# Shaping a helical minibinder against a PIN domain-containing protein

The target is a PIN domain-containing protein from Actinomycetes.

Target sequence: MSGYVFDTGPLRHFCLSGWLGALKFVVGDAPVFIPESVEQELLLQRGRDPGLSQIFKADWIDVDRSDDLAFLKLFARYEQRLVGKNPQKNRGECGVLALGKARGWTVVIDDGAPRRIAAEEKIEKTGTLGLLCKAVREERLTVEMVESLTDDLLAGEYYLPFGPGEFWAWAKEQGVI

Starting binder: MKKKALKKLEKAIIIIKKKIQDVFEKYGNSKSKKGFRLLKQNLHKAQKAFDKVLKRFLEEIKK

Predicted starting complex, target first:
Amino acid sequence: MSGYVFDTGPLRHFCLSGWLGALKFVVGDAPVFIPESVEQELLLQRGRDPGLSQIFKADWIDVDRSDDLAFLKLFARYEQRLVGKNPQKNRGECGVLALGKARGWTVVIDDGAPRRIAAEEKIEKTGTLGLLCKAVREERLTVEMVESLTDDLLAGEYYLPFGPGEFWAWAKEQGVI
Amino acid sequence: MKKKALKKLEKAIIIIKKKIQDVFEKYGNSKSKKGFRLLKQNLHKAQKAFDKVLKRFLEEIKK
């Protein structure tokens, strides 16, 4: 069974919107990982957003602490492309891509640049909307519930390609449900 | 009267949504197959109740 590797953004926004348990429900029995780079980002953000502590209490999210040469080479490759000359740019996505490539896990990322790298590197990828649309297609969540959930994500200022109340229309237009 | 009905429906939506979020949290912490099935059944019922109340709220707005 393939596992999932989550970027900081999706995990943070599900947590702060009160929907972290829904994420567990959606991923089911699949193993869930975060790289140390994502762990560090969440630890730094916890000072401002104490609710993020729920992520560290979740026994279904494992921190992958890979330090083998193959992983480190991939991390450096993706760091060169994503961070470049911006020392403030966060490195969570580099770890996500490195684990996806090194372990064959599906990466859960929503930002364009790391998604383009995943495609070029033939790393299996999905995103927040991909997971939710899959749950609707599998009749595990109703479309009305997912629309309410995505409205809560939007209220937390998470970027989605539609506005409040627009998930269903968007999903139909995209042919994903 | 219309304003009262809308506020009542809105409160019901908020309460049901919070209960659904709590059920998901219990689901994530469940270690038993029986506990999991009960939570899944409760979630299904709660989602249907949510959908019904939301539909009535949206219909009331259109009046």

Every structure and binding effect here is a model prediction, and experiments might show something different.

## Along the binder's first helix

The first step changes K to N at position 17, and the predicted interface is worse than that of the starting design, our baseline. A long, positively charged side chain gives way to a short, neutral amide. Neither binder settles into a reliable position on the target, so the loss cannot be traced to a contact. K17 stays.

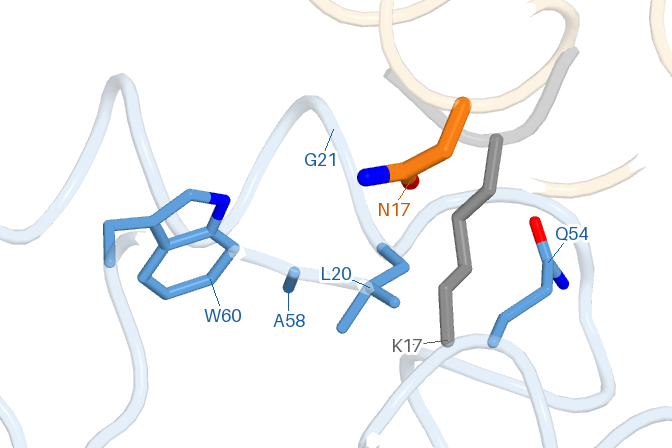
K to N at position 17, with the old binder laid onto the new pose, showing the old side chain in gray, the new one in orange, and target L20, G21, Q54, A58 and W60 in blue. In every panel, a dashed line is a polar contact in that particular model; the discussion ignores those that don't recur across predictions.

Next come K to R at position 17 and I to L at position 20. In predicted binding, this variant underperforms the baseline. Both changes are conservative: arginine keeps the charge, and leucine keeps the hydrophobic bulk while moving its branch point. With no dependable pose and two changes at once, we cannot say which does the harm. Both are dropped.

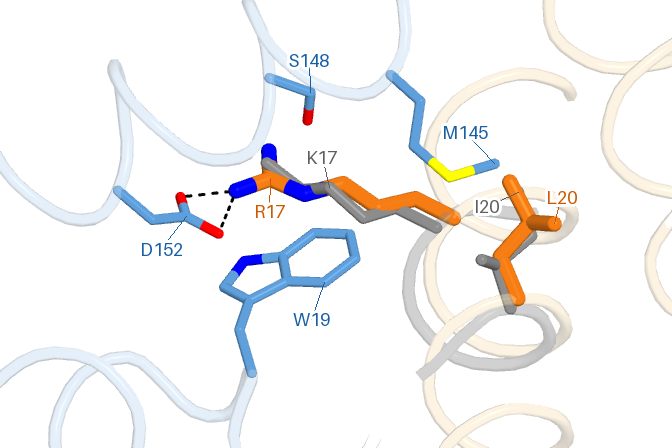
K to R at position 17 and I to L at position 20, with target W19, M145, S148 and D152.

With K to L at position 17, the binder is expected to grip the target less tightly. Its placement is again too uncertain to interpret. A polar and a hydrophobic replacement have now each fared worse alone, which suggests that the lysine's charge or reach is useful, and it remains in place.

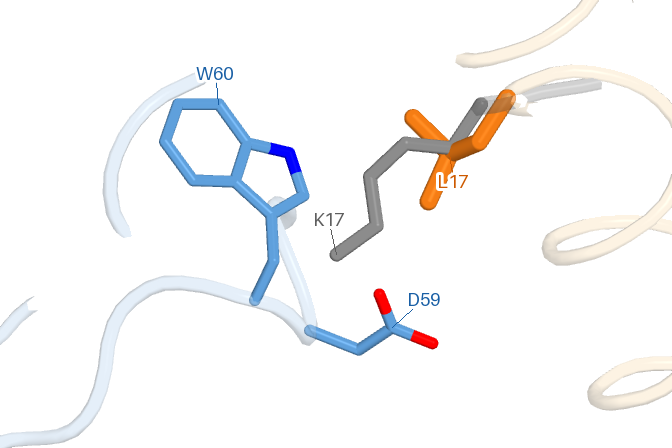
K to L at position 17, with the old binder laid onto the new pose and target D59 and W60 drawn.

The binder with F to V at position 24 roughly matches the baseline in the prediction. Trading an aromatic ring for a small branched side chain costs nothing evident, so the ring may be contributing little, though there are no trustworthy contacts to check that against. The baseline keeps F24.

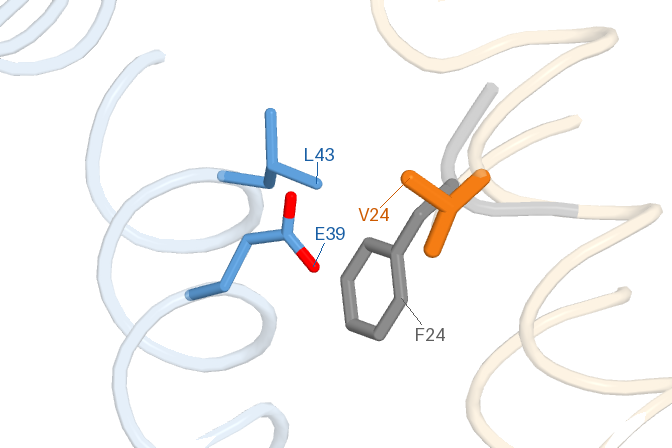
F to V at position 24, with the old binder laid onto the new pose and target E39 and L43 drawn.

Changing I to L at position 20 along with F to T at position 24 probably leaves a weaker binder, as modelled. Threonine resembles valine in shape but carries a hydroxyl, which is costly to bury without a partner. The leucine could equally be responsible, and the unresolved pose cannot settle the matter. Neither is kept.

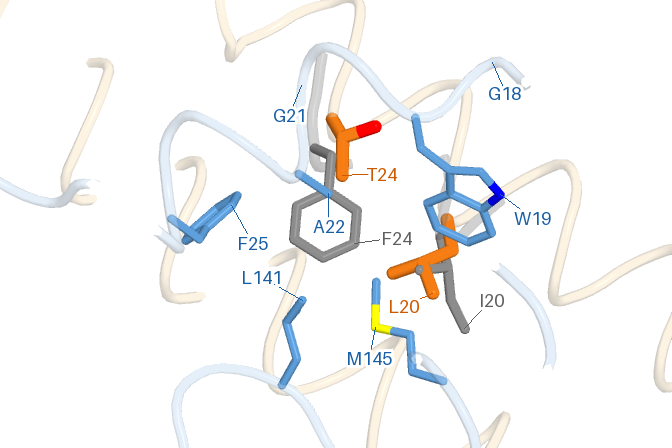
I to L at position 20 and F to T at position 24, with target G18, W19, G21, A22, F25, L141 and M145.

## The C-terminal parts of the two helices

On the second helix, F to I at position 50 and D to E at position 51 give a computed interface worse than the baseline's. One change removes a ring and the other lengthens an acid by a carbon. There is still no reliable docking to explain the result, and the starting design carries on.

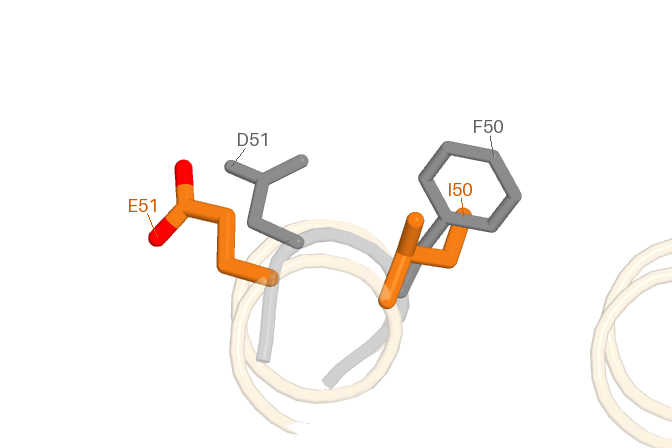
F to I at position 50 and D to E at position 51, with the old binder laid onto the new pose and no target residues drawn.

Back on the first helix, the next step combines F to L at position 24 with Y to W at position 27. This variant's predicted binding far outperforms the baseline, and for the first time there is a pose we can read. Binder L24 lies against target W19, G21, A22 and F25, while binder W27 also rests on target F25.

Glycine and alanine leave a low spot on a helix surface, here bordered by aromatic rings. Leucine plausibly fits that hollow, and tryptophan offers the neighbouring phenylalanine a broad nonpolar face. The two changes arrive together, so neither can claim the gain alone. Both enter the new baseline.

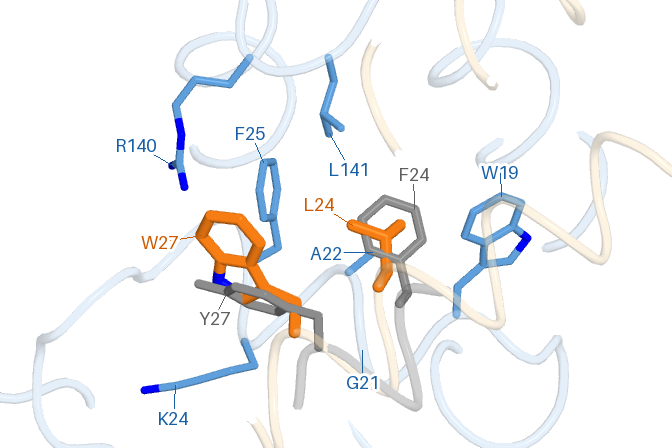
F to L at position 24 and Y to W at position 27, with target W19, G21, A22, K24, F25, R140 and L141.

With E to L at position 25, the binder is predicted to grip the target far more tightly. The glutamate only grazes target G21, and the leucine makes similarly light contact with target L20, G21 and Q54, so direct packing hardly explains a gain this large.

More happens nearby. Binder Q21 gains a hydrogen bond to the backbone of target G18, binder W27 and K33 both come against target K24, and binder L24 leaves target W19. My reading is that removing a charge beside a nonpolar patch lets the helix seat better. L25 is carried forward.

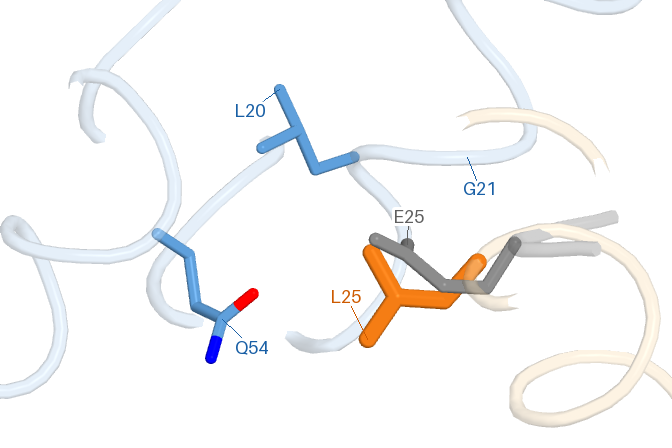
E to L at position 25, with target L20, G21 and Q54.

The binder with G to A at position 28 and N to Y at position 29 falls far below the baseline in predicted binding. In the baseline, binder G28 skims target K24, D59 and W60, and binder N29 brushes target Q54, K57, A58 and D59. With both enlarged, the binder no longer has a well-defined position. Crowding at the end of the helix is a possible cause, but this step cannot assign it to either residue. The pair is discarded.

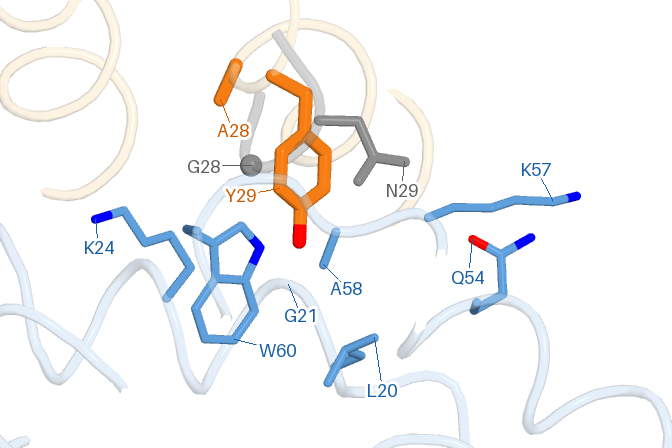
G to A at position 28 and N to Y at position 29, laid onto the earlier design's pose, with target L20, G21, K24, Q54, K57, A58 and W60.

Changing N to Y at position 29 alone is expected to leave a far weaker binder. The tyrosine does pack against target K57 and A58, and binder L24 regains target W19. However, K33 in the binder's loop loses its salt bridge to target D59 and its packing against target K24 and W60. The ring seems to win its own contacts by displacing a more valuable neighbour. N29 stays.

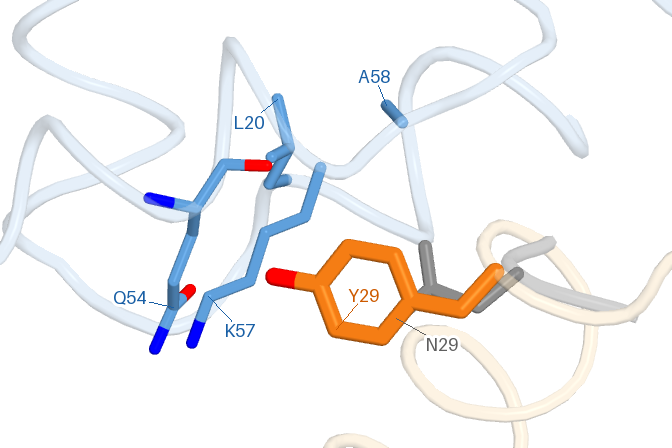
N to Y at position 29, with target L20, Q54, K57 and A58.

For D to I at position 51, the modelled interface is worse than the baseline's. The aspartate sits close to the like charge of target E144, but it also hydrogen bonds to target T142 and packs against both. Isoleucine keeps the packing and removes the repulsion, at the price of that hydrogen bond.

Elsewhere, binder Q47 gains a hydrogen bond to target T142, and binder F36 loses contact with target R140. On balance this polar spot appears to suit the aspartate better, despite the nearby acid, and D51 is retained.

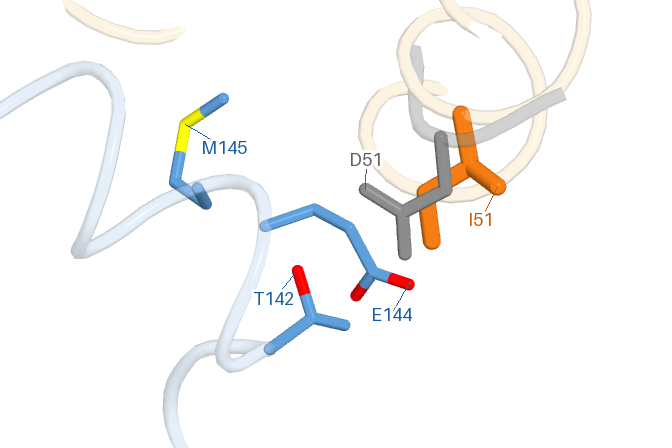
D to I at position 51, with target T142, E144 and M145.

Combining N to Y at position 29 with D to I at position 51 gives a variant whose computed binding underperforms the baseline by a wide margin. The light contacts of binder N29 and the hydrogen bond from binder D51 give way to a complex with no reliable arrangement. Each change is unfavorable alone, and there is no sign that one compensates for the other. The baseline is unchanged.

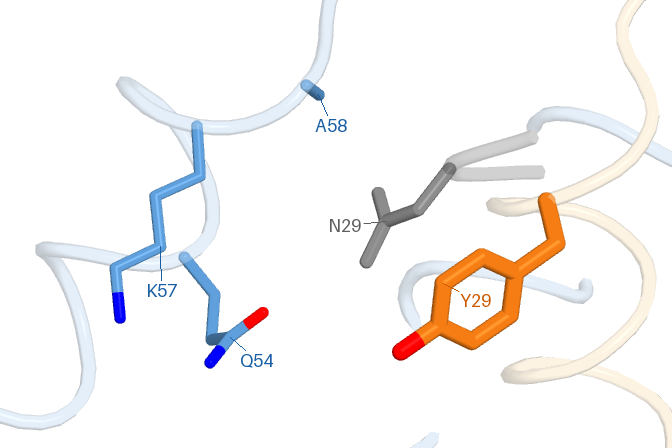
N to Y at position 29, laid onto the earlier design's pose, with target Q54, K57 and A58.

## Across the target helix from W19 to F25

With I to A at position 20, the binder is predicted to hold the target less tightly. The isoleucine spans target W19 and M145, whereas alanine reaches only M145. The effects also spread: binder Q21 loses its hydrogen bond to target G18, and binder K33 lets go of target K24 and D59.

New contacts form, with binder L24 on target W19, binder L25 on target Q54, and a salt bridge from binder K31 to target D59, but they apparently do not make up the difference. The isoleucine's bulk may help set how the whole helix lies. I20 stays.

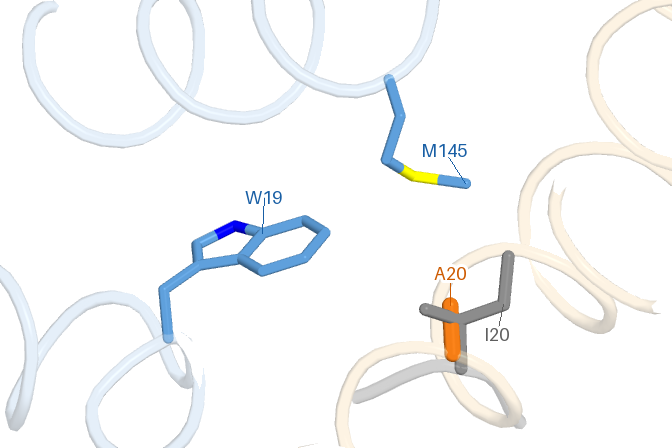
I to A at position 20, with target W19 and M145.

The binder with G to A at position 28, this time on its own, is predicted to outbind the baseline. Where glycine only skims target K24, D59 and W60, the alanine methyl packs against K24. Alanine also favors a helix more than glycine does, so packing and backbone stability may both contribute.

Binder I20 loses its contact with target W19 here, which suggests that this contact is not the main reason isoleucine is preferred there. The result also points to the tyrosine as the likely trouble in the earlier pairing at positions 28 and 29. A28 joins the baseline.

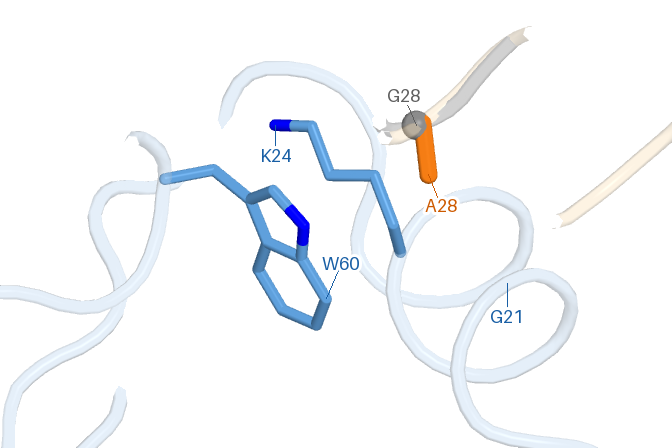
G to A at position 28, with target G21, K24 and W60.

Changing F to K at position 36, on the second helix, leaves a far weaker binder in the prediction. Binder F36 packs against target F25, and with lysine there the complex has no dependable pose. A flexible, charged side chain is presumably a poor substitute for a ring in this hydrophobic cluster, and the nearby positive charges of target K24 and R140 may add to the penalty. F36 is kept.

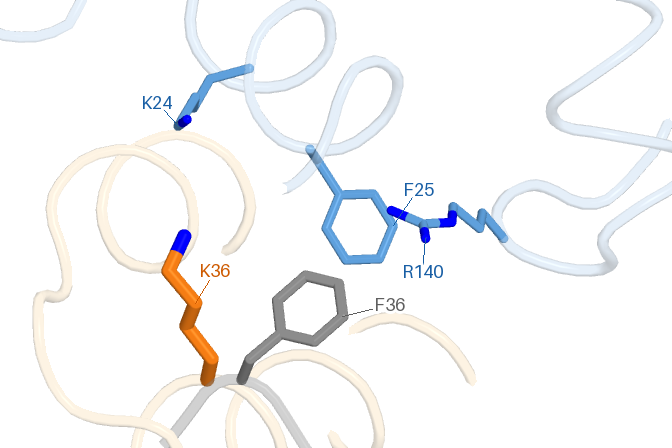
F to K at position 36, laid onto the earlier design's pose, with target K24, F25 and R140.

For K to T at position 40, the predicted interface is worse than the baseline's. The lysine lies against target F25, probably using the hydrocarbon part of its side chain, while the shorter threonine makes no consistent contact with the target. Binder I20 and L24 pick up target W19 and binder A28 picks up target W60, but binder K33 loses target K24, D59 and W60. Threonine's short reach and lower helix propensity could both play a part, and K40 stays.

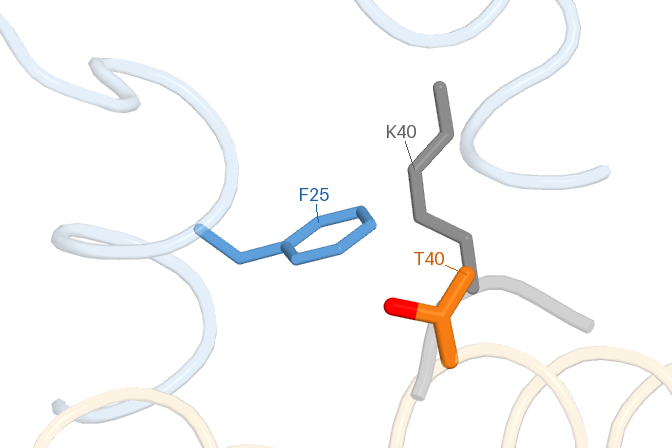
K to T at position 40, with target F25.

## The interface as a whole

The best design of the run carries F to L at position 24, E to L at position 25, Y to W at position 27 and G to A at position 28. It is predicted to bind far better than the start, and its interface is modelled with confidence.

Final binder: MKKKALKKLEKAIIIIKKKIQDVLLKWANSKSKKGFRLLKQNLHKAQKAFDKVLKRFLEEIKK

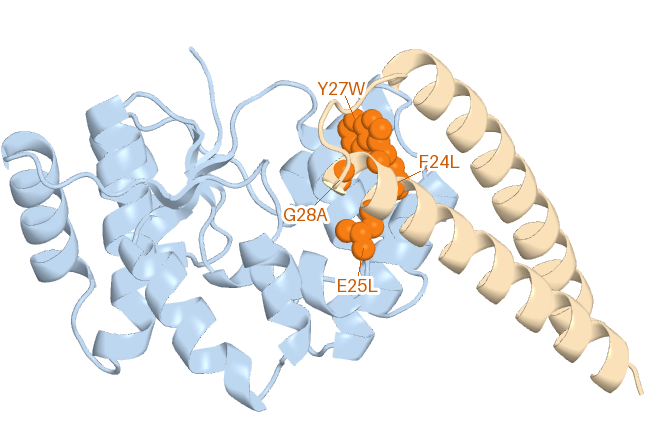
The whole final complex, with the target in pale blue, the binder in pale orange, and the side chains that differ from the start as orange spheres.

The predictions favor a binder that surrounds target F25 with nonpolar surface. Binder L24 and W27 supply it from the first helix, and F36, L39, K40 and L43 from the second. Leucine at 24 and tryptophan at 27 are supported as a pair, the ring at 36 is preferred to lysine, and the long side chain at 40 to threonine. Beside this cluster, leucine is favored over an acid at position 25, and a small methyl at position 28 suits target K24.

A second patch centres on target M145, covered by binder I20, Q47 and F50, with a bulky hydrophobic residue preferred to alanine at 20. Polar side chains border it. Binder K17 reaches target S148 and D152, binder Q21 bonds to the backbone of target S17 and G18, binder Q47 to that of target R140 and T142, and binder D51 bonds to target T142. In the loop, binder K33 pairs with target D59 while lying against target K24 and W60. Positions 21, 33, 39, 43 and 47 are never varied, so their roles rest on the modelled structures.

The predictions argue against tyrosine at 29, lysine at 36, shortening the side chains at 20 or 40, removing the charge at 17, and trading the hydrogen bond at 51 for hydrophobic packing. They also caution against any change that pulls binder K33 away from target D59: every variant seen to lose that salt bridge is predicted to bind more weakly, even when it gains packing elsewhere.